Target, co-chaperone protein p23 from the PACMAD clade (possibly one domain of it): MIYAGWLCSPHPSTRWTQHSGFVFIVIEAPAAKDIKCILSPDGHFKFCAMGDDDLSYELDLELFDAINLEESKLTVGPRHITYLIKMADPKWWKRLLKEEGKPPAFLKIDSVSLS
Starting binder, an antibody Fv with heavy chain (HC) and light chain (LC): VH: EVKLHQSGAELVNPGASVKISCKAPGYLLTLYETEWVKQRPGHGLEWIGEIDPLDGTTNYNEKFKDKATFTADTSSNTAYMQLSSLTSDDSAVYYCAKDNPAYWGQGTTVTVSS VL: DIELTQSPSSMYASLGERVTITCKASQDIRKYLNWFQQKPGKSPKTLIYHADTLYDGVPSRFSGSGSGQDYSLIISSLEFEDMGIYYCLQDRSLPYTFGGGTKLELK

Modelled complex:
Amino acid sequence: MIYAGWLCSPHPSTRWTQHSGFVFIVIEAPAAKDIKCILSPDGHFKFCAMGDDDLSYELDLELFDAINLEESKLTVGPRHITYLIKMADPKWWKRLLKEEGKPPAFLKIDSVSLS
Amino acid sequence: EVKLHQSGAELVNPGASVKISCKAPGYLLTLYETEWVKQRPGHGLEWIGEIDPLDGTTNYNEKFKDKATFTADTSSNTAYMQLSSLTSDDSAVYYCAKDNPAYWGQGTTVTVSS
Amino acid sequence: DIELTQSPSSMYASLGERVTITCKASQDIRKYLNWFQQKPGKSPKTLIYHADTLYDGVPSRFSGSGSGQDYSLIISSLEFEDMGIYYCLQDRSLPYTFGGGTKLELK
């Protein structure tokens, strides 16, 4: 959104891994406040937060597969925000995002996820 | 409860080196930086520095830059801190920690003999 | 480096007493201040981050306040299990630095 002086969103550095039917998404958002996080059962993940000095953080991701929202948990820390996401169908995800191809630059690939 | 597992206590001679390991559950190693903290009786806690195991990026407290070296091995889910040229001032409990930190190791006692 | 000065260095308090521990930074740290509790023989535990945000699972009798250079940890009604050493940590600027600690003992 560019109305009200917002630019196209900066993307916080984000990493992910998977384990035992869960997906871990870790977002680097120091001192984040006004956190808005929307996760839909079909795998749409939207994140907004405010940081220091008018810095904003935004993500809008289509995840590989559906998730179980009620068994998922958001944890907020001083430097990191972690979303522990329960897969609706526990299986190995070959990538975080539904879209094939090269992942976005802000998405750091966890070596565990590649092996 | 998720915990980090550190290597056991070390009794070492002055001038030697020691390497402390910090094993995380595999899914946690690369999610967060690994922090290293020193605790001596009467001296409280000191931040030694950190390593990002994903890309190997390090930040050292200048006080420890010639003392400590951080590495990580993603294949074994383990971060390491090597302490070199040991003196009695290096006798302490050393902790690893992750996520600001929400996950702590149990501590590794290093005793440098006189 | 940013210096953190904790006060008092040690204290005795009675069960049910309100306890206040302070942490003063050598410069403005913009609420990038965390509080930890360490019980004898144990690893530290995070109580509060970003000056006033209670970490998940920490009892509500703990609270934090402050801004700029001046910060406080408050225990509204001291419990037996609150004995230990309390540390502040700033994560505003590298290197991260701890306060000297405050030893809290029960009378």

p23 is best known as a partner of the chaperone Hsp90. Residues are numbered sequentially along each chain shown. The target site combines a strand surface (R15, T17, H19, F24, V26, E28, K73, T75, V76, H80, T82) with loops at its edges (P30 to A32, D52 and D53, G77 to R79, K108 to D110). It therefore offers three kinds of surface: a hydrophobic patch around F24 and V26, basic residues at R15, K73, R79 and K108, and an acidic loop at D52 and D53. HC covers the patch and most of the basic residues, while LC faces the acidic loop and the G77–P78 turn. All structures here are modelled, and the direction of every change in binding is likewise a computational prediction that no experiment has confirmed.

### HC E50I

The first mutant carries E50I in CDR-H2. In the parent sequence, HC E50 forms a salt bridge with the target's R79, a residue also engaged by HC E33, HC E35 and LC Y96. Predicted affinity decreases. I50 only brushes R79, and the E33 salt bridge and Y96 hydrogen bond to R79 are lost as well, although LC D91 gains a salt bridge to it. The likely reason is charge: isoleucine cannot pair with arginine. The parent sequence stays unchanged.

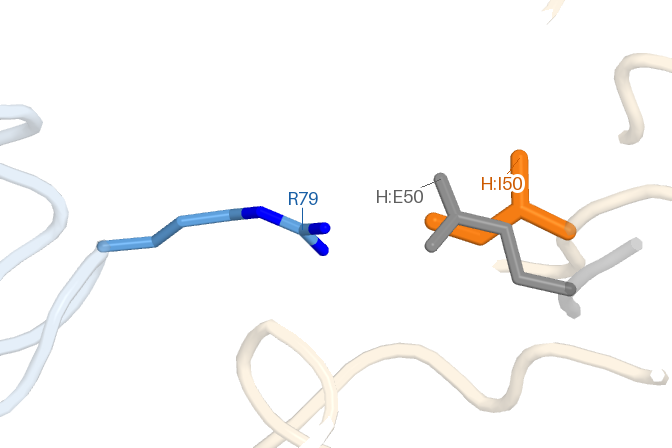
HC E50I in close-up beside the target's R79, with the old side chain in gray, the new one in orange and target residues in blue. In every panel, a dashed line is a polar contact in that particular model; the description keeps to bonds found in a majority of the models.

### HC L31S and HC Y32F

Two neighbouring CDR-H1 substitutions are combined here. HC L31 packs against W16, T17, F24 and V26 of the target; HC Y32 packs against V26 and H80 and hydrogen-bonds to T82. Together, L31S and Y32F are predicted to destabilize the complex strongly, and the parent sequence is kept. The mutant's modelled pose is too uncertain for its contacts to be read. Serine offers little hydrophobic surface and phenylalanine lacks the tyrosine hydroxyl, so either change could plausibly contribute; their shares cannot be separated.

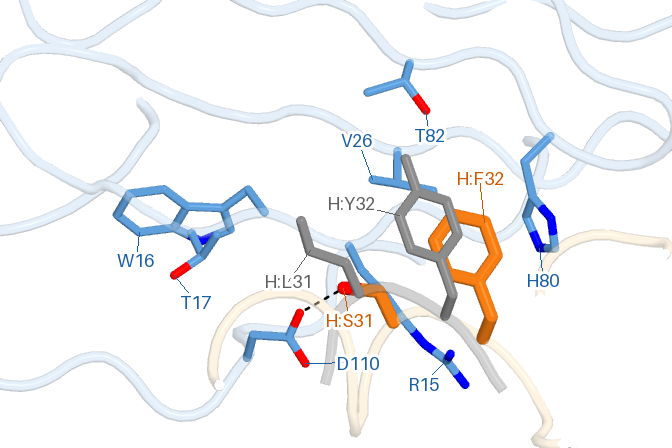
HC L31S and Y32F near the target's R15, W16, T17, V26, H80, T82 and D110.

### HC L54I and LC Y49L

This mutant changes both chains. HC L54, in CDR-H2, packs on the target's R15, K108 and D110. LC Y49, a framework residue, packs on V76, G77 and P78, and its side chain hydrogen-bonds to the backbone of V76. With L54I and Y49L together, predicted affinity falls, and the parent sequence carries on. No reliable arrangement emerges for either new residue. One probable cost is that leucine at LC 49 cannot make the tyrosine's hydrogen bond, but the effect of L54I remains unresolved.

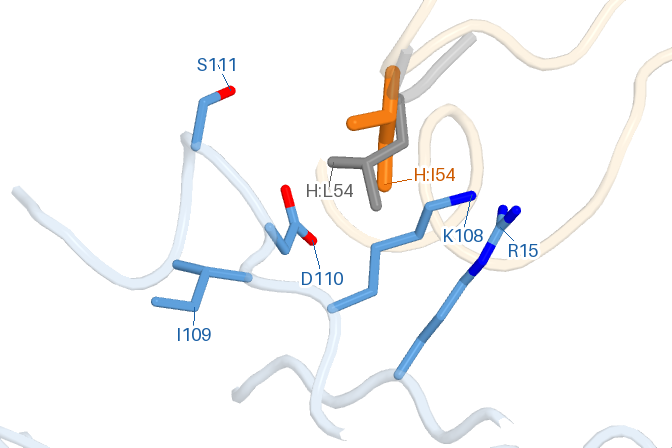
HC L54I near the target's R15, K108, I109, D110 and S111.

### HC L31P

Here L31P stands alone, replacing the CDR-H1 leucine that sits against W16, T17, F24 and V26. The substitution is predicted to destabilize the complex, so the parent sequence remains. The model does not place P31 dependably. Proline is smaller than leucine and more rigid in its backbone, which may suit neither the patch nor the loop.

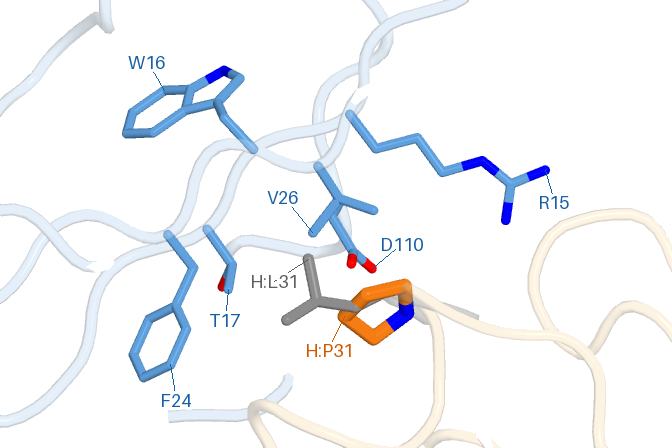
HC L31P near the target's R15, W16, T17, F24, V26 and D110.

### HC Y27P and HC L31V

The next mutant pairs Y27P with L31V, both in CDR-H1. HC Y27 packs on the target's H19 and F24, next to the patch that L31 occupies. Predicted affinity decreases sharply, and neither substitution is retained. Again the pose is too doubtful to describe new contacts. Proline removes an aromatic ring, and valine, though still hydrophobic, is smaller than leucine; a loss of packing surface is a reasonable inference, without showing which substitution matters more.

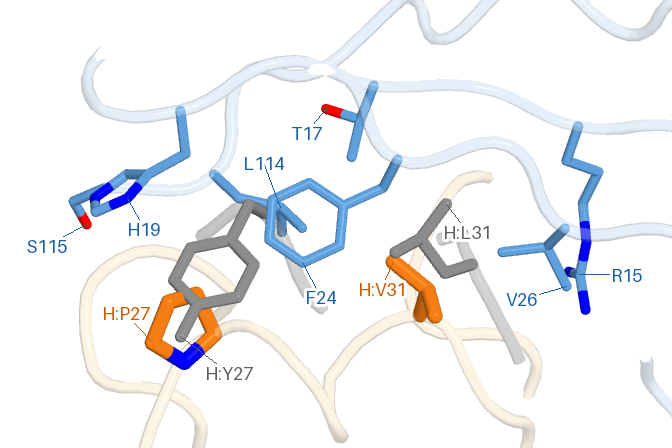
HC Y27P and L31V near the target's R15, T17, H19, F24, V26, L114 and S115.

### LC N34L

LC N34, in CDR-L1, lies at the margin of the interface, with only slight contact to the target's P78. N34L leaves predicted affinity essentially unchanged, and the parent sequence is not replaced. L34 makes the same marginal contact. Elsewhere, LC R30 gains a salt bridge with D52 and LC Y55 packs on P78, while HC L31 loses its contact with W16. A position so lightly engaged probably has little to gain from added hydrophobicity.

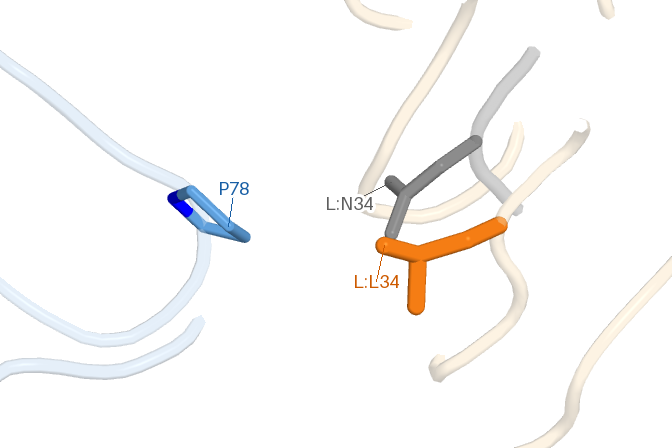
LC N34L near the target's P78.

### LC Y32R

LC Y32, also in CDR-L1, packs on the target's A31 and D52 and hydrogen-bonds to D52. Y32R exchanges this aromatic, neutral side chain for a positively charged one. It is predicted to stabilize the complex, and the mutant becomes the new parent sequence. R32 forms a salt bridge with D52 and packs on P30 and A31, so charge pairing with the acidic loop is the likely benefit. LC R30 now hydrogen-bonds to the backbone of D52, LC H50 to that of P78, and HC N100 packs on R79. In exchange, HC L31 leaves W16 and LC D56 loses its salt bridge with K73.

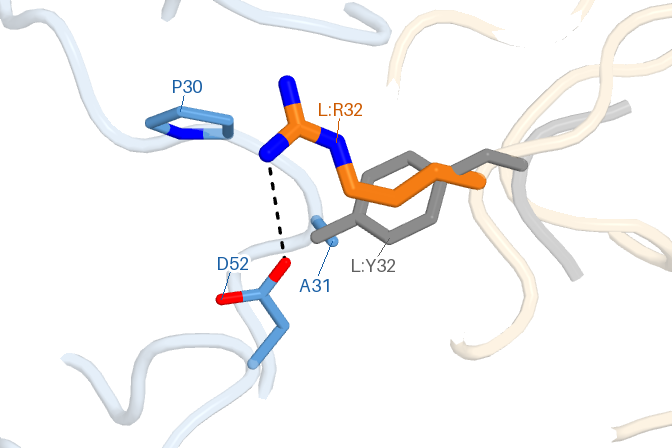
LC Y32R near the target's P30, A31 and D52.

### HC L31W and LC R92K

On the updated parent sequence, HC L31 packs on T17, F24 and V26, while LC R92, in CDR-L3, lies at the edge of D52 and D53. This mutant combines L31W with R92K. Predicted affinity decreases strongly, and the parent sequence stands. W31 still packs on T17 and F24 but not V26; K92 remains peripheral, near D52 alone. HC D52 also loses a salt bridge with K108, whereas LC Y55 gains packing on P78. Tryptophan's bulk may fit the patch poorly, but the pairing leaves the cause open.

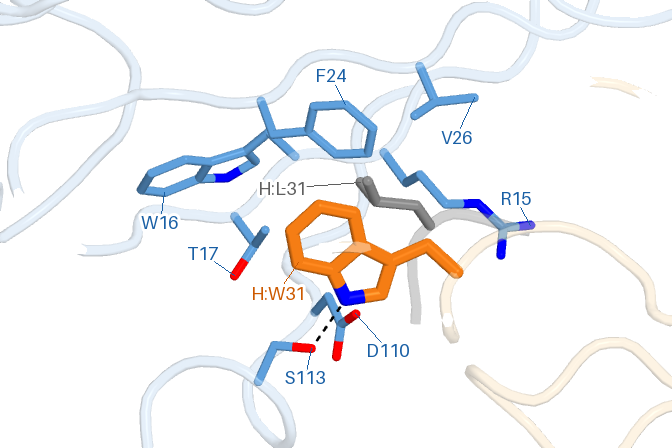
HC L31W near the target's R15, W16, T17, F24, V26, D110 and S113.

### HC L54F

HC L54 packs on R15, K108, I109 and D110 in the current parent sequence. L54F replaces it with a larger aromatic residue. The substitution is predicted to destabilize the complex and is not carried forward. F54 keeps R15, K108 and D110 but not I109. Nearby, HC T30 loses its backbone hydrogen bond to R15 and its side-chain hydrogen bond to D110, and HC N100 leaves R79. HC L31 gains a backbone hydrogen bond to R15, and LC Y49 packs on V76. The ring's extra size is a plausible cause.

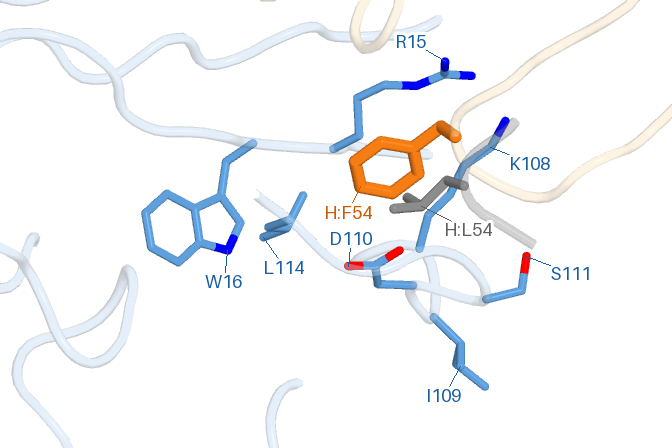
HC L54F near the target's R15, W16, K108, I109, D110, S111 and L114.

### HC L31R and HC D52Y

Two charge changes come together in this mutant. L31R puts a positive charge where leucine packs on T17, F24 and V26; D52Y removes the acid that forms salt bridges with R15 and K108. The combination is predicted to destabilize the complex severely, leaving the parent sequence in place. The modelled pose is not trustworthy enough to assign new contacts. Both substitutions make the binder more positive beside a target surface that includes basic R15 and K108, which probably hurts, though their contributions are inseparable.

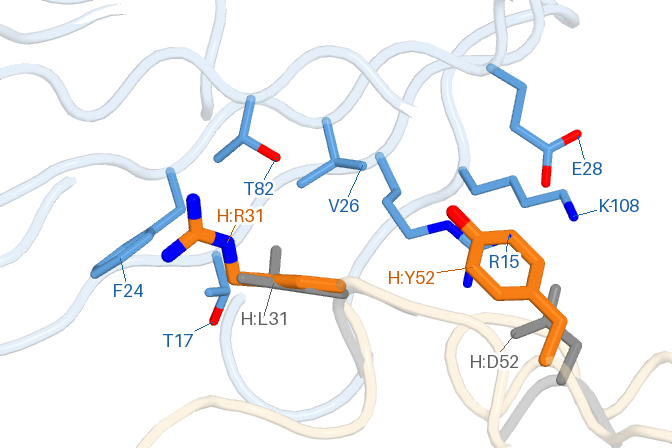
HC L31R and D52Y, laid onto the earlier design's pose, near the target's R15, T17, F24, V26, E28, T82 and K108.

### LC R32Y and LC Y49K

R32Y restores the starting residue at LC 32, giving up the salt bridge with the target's D52 and the packing on P30 and A31. Y49K accompanies it, replacing a tyrosine that packs on G77 and P78 and hydrogen-bonds to the backbone of V76. Predicted affinity decreases, and the parent sequence is retained. The binder shifts in the model: Y32 packs on A31, G77 and P78 and hydrogen-bonds to the backbone of A32, while K49 packs on T75. LC R30 and H50 gain contacts, but HC E35 loses its salt bridge with R79 and HC Y32 its packing on H80. Losing the positive charge at LC 32 probably contributes; the share of Y49K is unresolved.

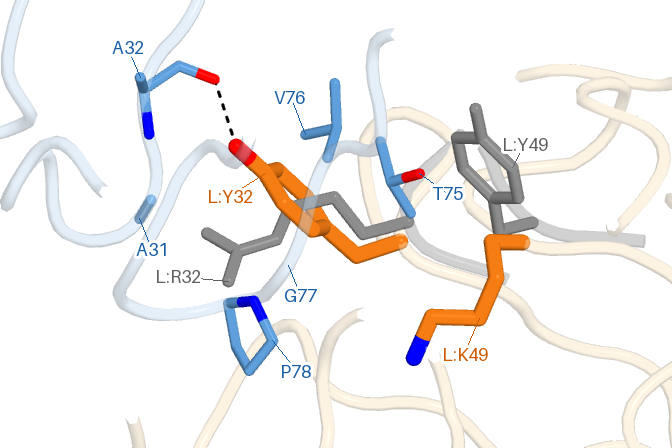
LC R32Y and Y49K near the target's A31, A32, T75, V76, G77 and P78, with the old binder laid onto the new pose.

### LC K31G

LC K31 sits in CDR-L1 beside the two arginines that face the acidic loop, yet has no steady contact with the target. K31G leaves the predicted binding much as it was, and the parent sequence does not change. G31 makes no steady contact either, and the only difference noted is the loss of the hydrogen bond from LC R30 to the backbone of D52. The side chain at this position apparently matters little.

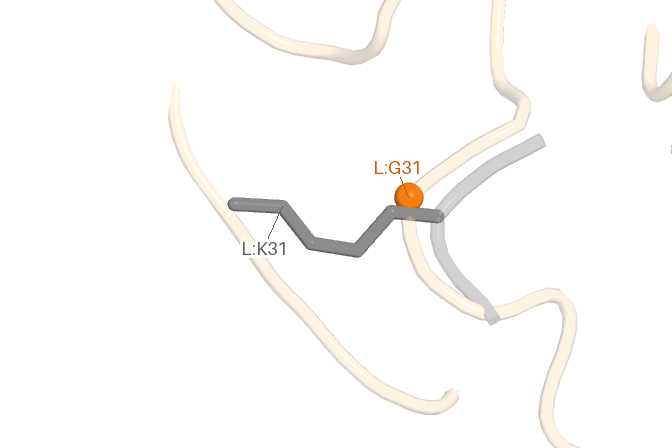
LC K31G, where no target residue is close enough to be drawn.

### HC D99E and LC Y96F

This mutant alters both CDR3 loops. HC D99 hydrogen-bonds to the target's H80, and LC Y96 has only a faint contact with R79. D99E lengthens the acidic side chain; Y96F removes a hydroxyl but keeps the ring. Together they are predicted to stabilize the complex, and the mutant becomes the parent sequence. E99 packs on P78, R79 and H80 and hydrogen-bonds to the backbone of R79 and H80 as well as to the H80 side chain. F96 packs on R79. Greater reach at HC 99 is a likely advantage, but the two substitutions are never tested apart.

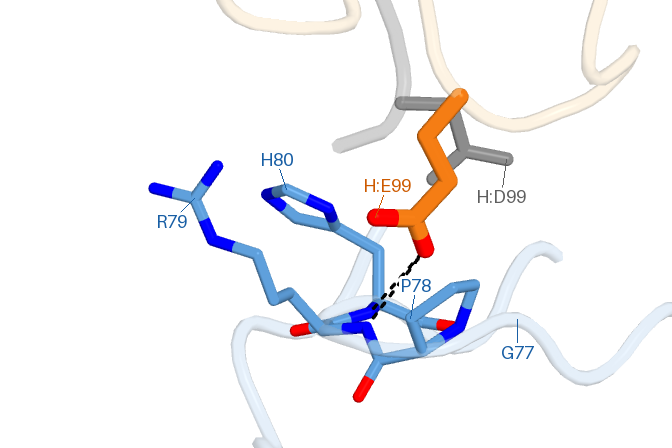
HC D99E near the target's G77, P78, R79 and H80.

### HC P101L

HC P101 lies in CDR-H3, close to E99 in sequence, but makes no steady contact with the target. P101L gives a large drop in predicted affinity, so proline is kept. L101 has no steady contact either, and LC R92 even gains a salt bridge with D52. The contacts therefore do not explain the result; a change in the shape of the loop is possible, since leucine is more flexible than proline.

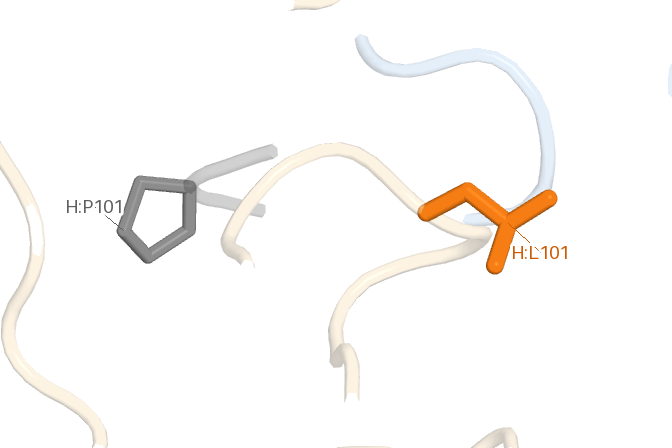
HC P101L, with the old binder laid onto the new pose and no target residue close enough to be drawn.

### HC L54F in the current parent sequence

L54F is now tested alongside HC E99 and LC F96. The leucine packs on R15, K108 and D110. Predicted affinity decreases, and L54 remains. F54 keeps all of these contacts and adds I109, so lost contact cannot be the explanation. The bulkier ring may simply fit less comfortably, but the contacts do not settle it.

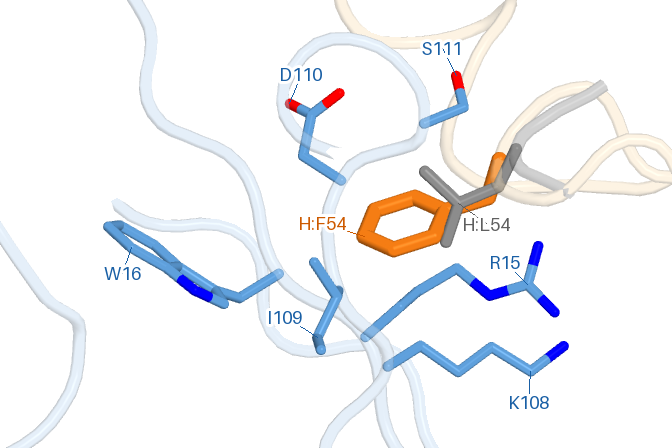
HC L54F near the target's R15, W16, K108, I109, D110 and S111.

### The final design and what the target favors

The best design is the parent sequence with LC Y32R, HC D99E and LC Y96F, and its predicted affinity is much higher than that of the starting binder: VH: EVKLHQSGAELVNPGASVKISCKAPGYLLTLYETEWVKQRPGHGLEWIGEIDPLDGTTNYNEKFKDKATFTADTSSNTAYMQLSSLTSDDSAVYYCAKENPAYWGQGTTVTVSS VL: DIELTQSPSSMYASLGERVTITCKASQDIRKRLNWFQQKPGKSPKTLIYHADTLYDGVPSRFSGSGSGQDYSLIISSLEFEDMGIYYCLQDRSLPFTFGGGTKLELK

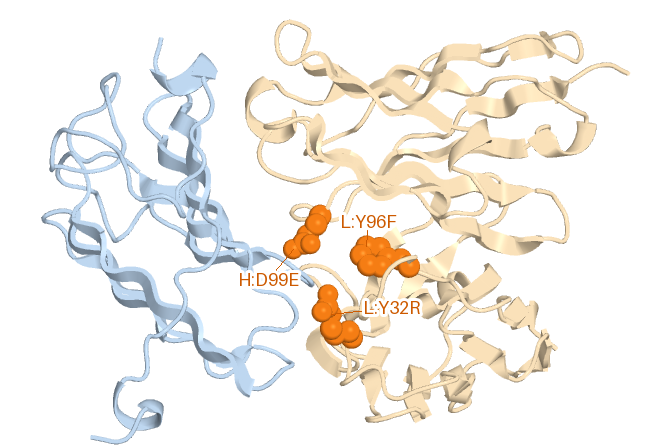
The whole final complex, with the target in pale blue, the binder in pale orange and the side chains that differ from the start as orange spheres.

The predictions, including a final interface modelled with moderate confidence, favor matching each part of this site with its own chemistry. R79 calls for acidic side chains: HC E50 is supported by its single substitution, while E33 and E35 share the same contact but are not tested. HC D52 plays a similar role towards R15 and K108, though its only substitution comes paired with L31R.

The patch at T17, F24 and V26 favors leucine at HC 31. Proline alone is predicted to weaken binding, and serine, valine, tryptophan and arginine all appear in poorer combinations. HC Y27 and Y32 complete this surface with aromatic rings, although neither is tested separately. At HC 54, leucine is favored over phenylalanine in two backgrounds; isoleucine remains unresolved.

Opposite D52 and D53, LC wants positive charge, most clearly arginine at position 32. LC Y49 appears useful against V76, G77 and P78, but both of its replacements come with other substitutions. Glutamate at HC 99 and phenylalanine at LC 96 are favored as a pair. HC P101 is best left alone despite touching nothing, whereas LC 31 and 34 tolerate the changes tried. Above all, the predictions advise against removing acids that face R79 and against forcing bulk in at HC 54.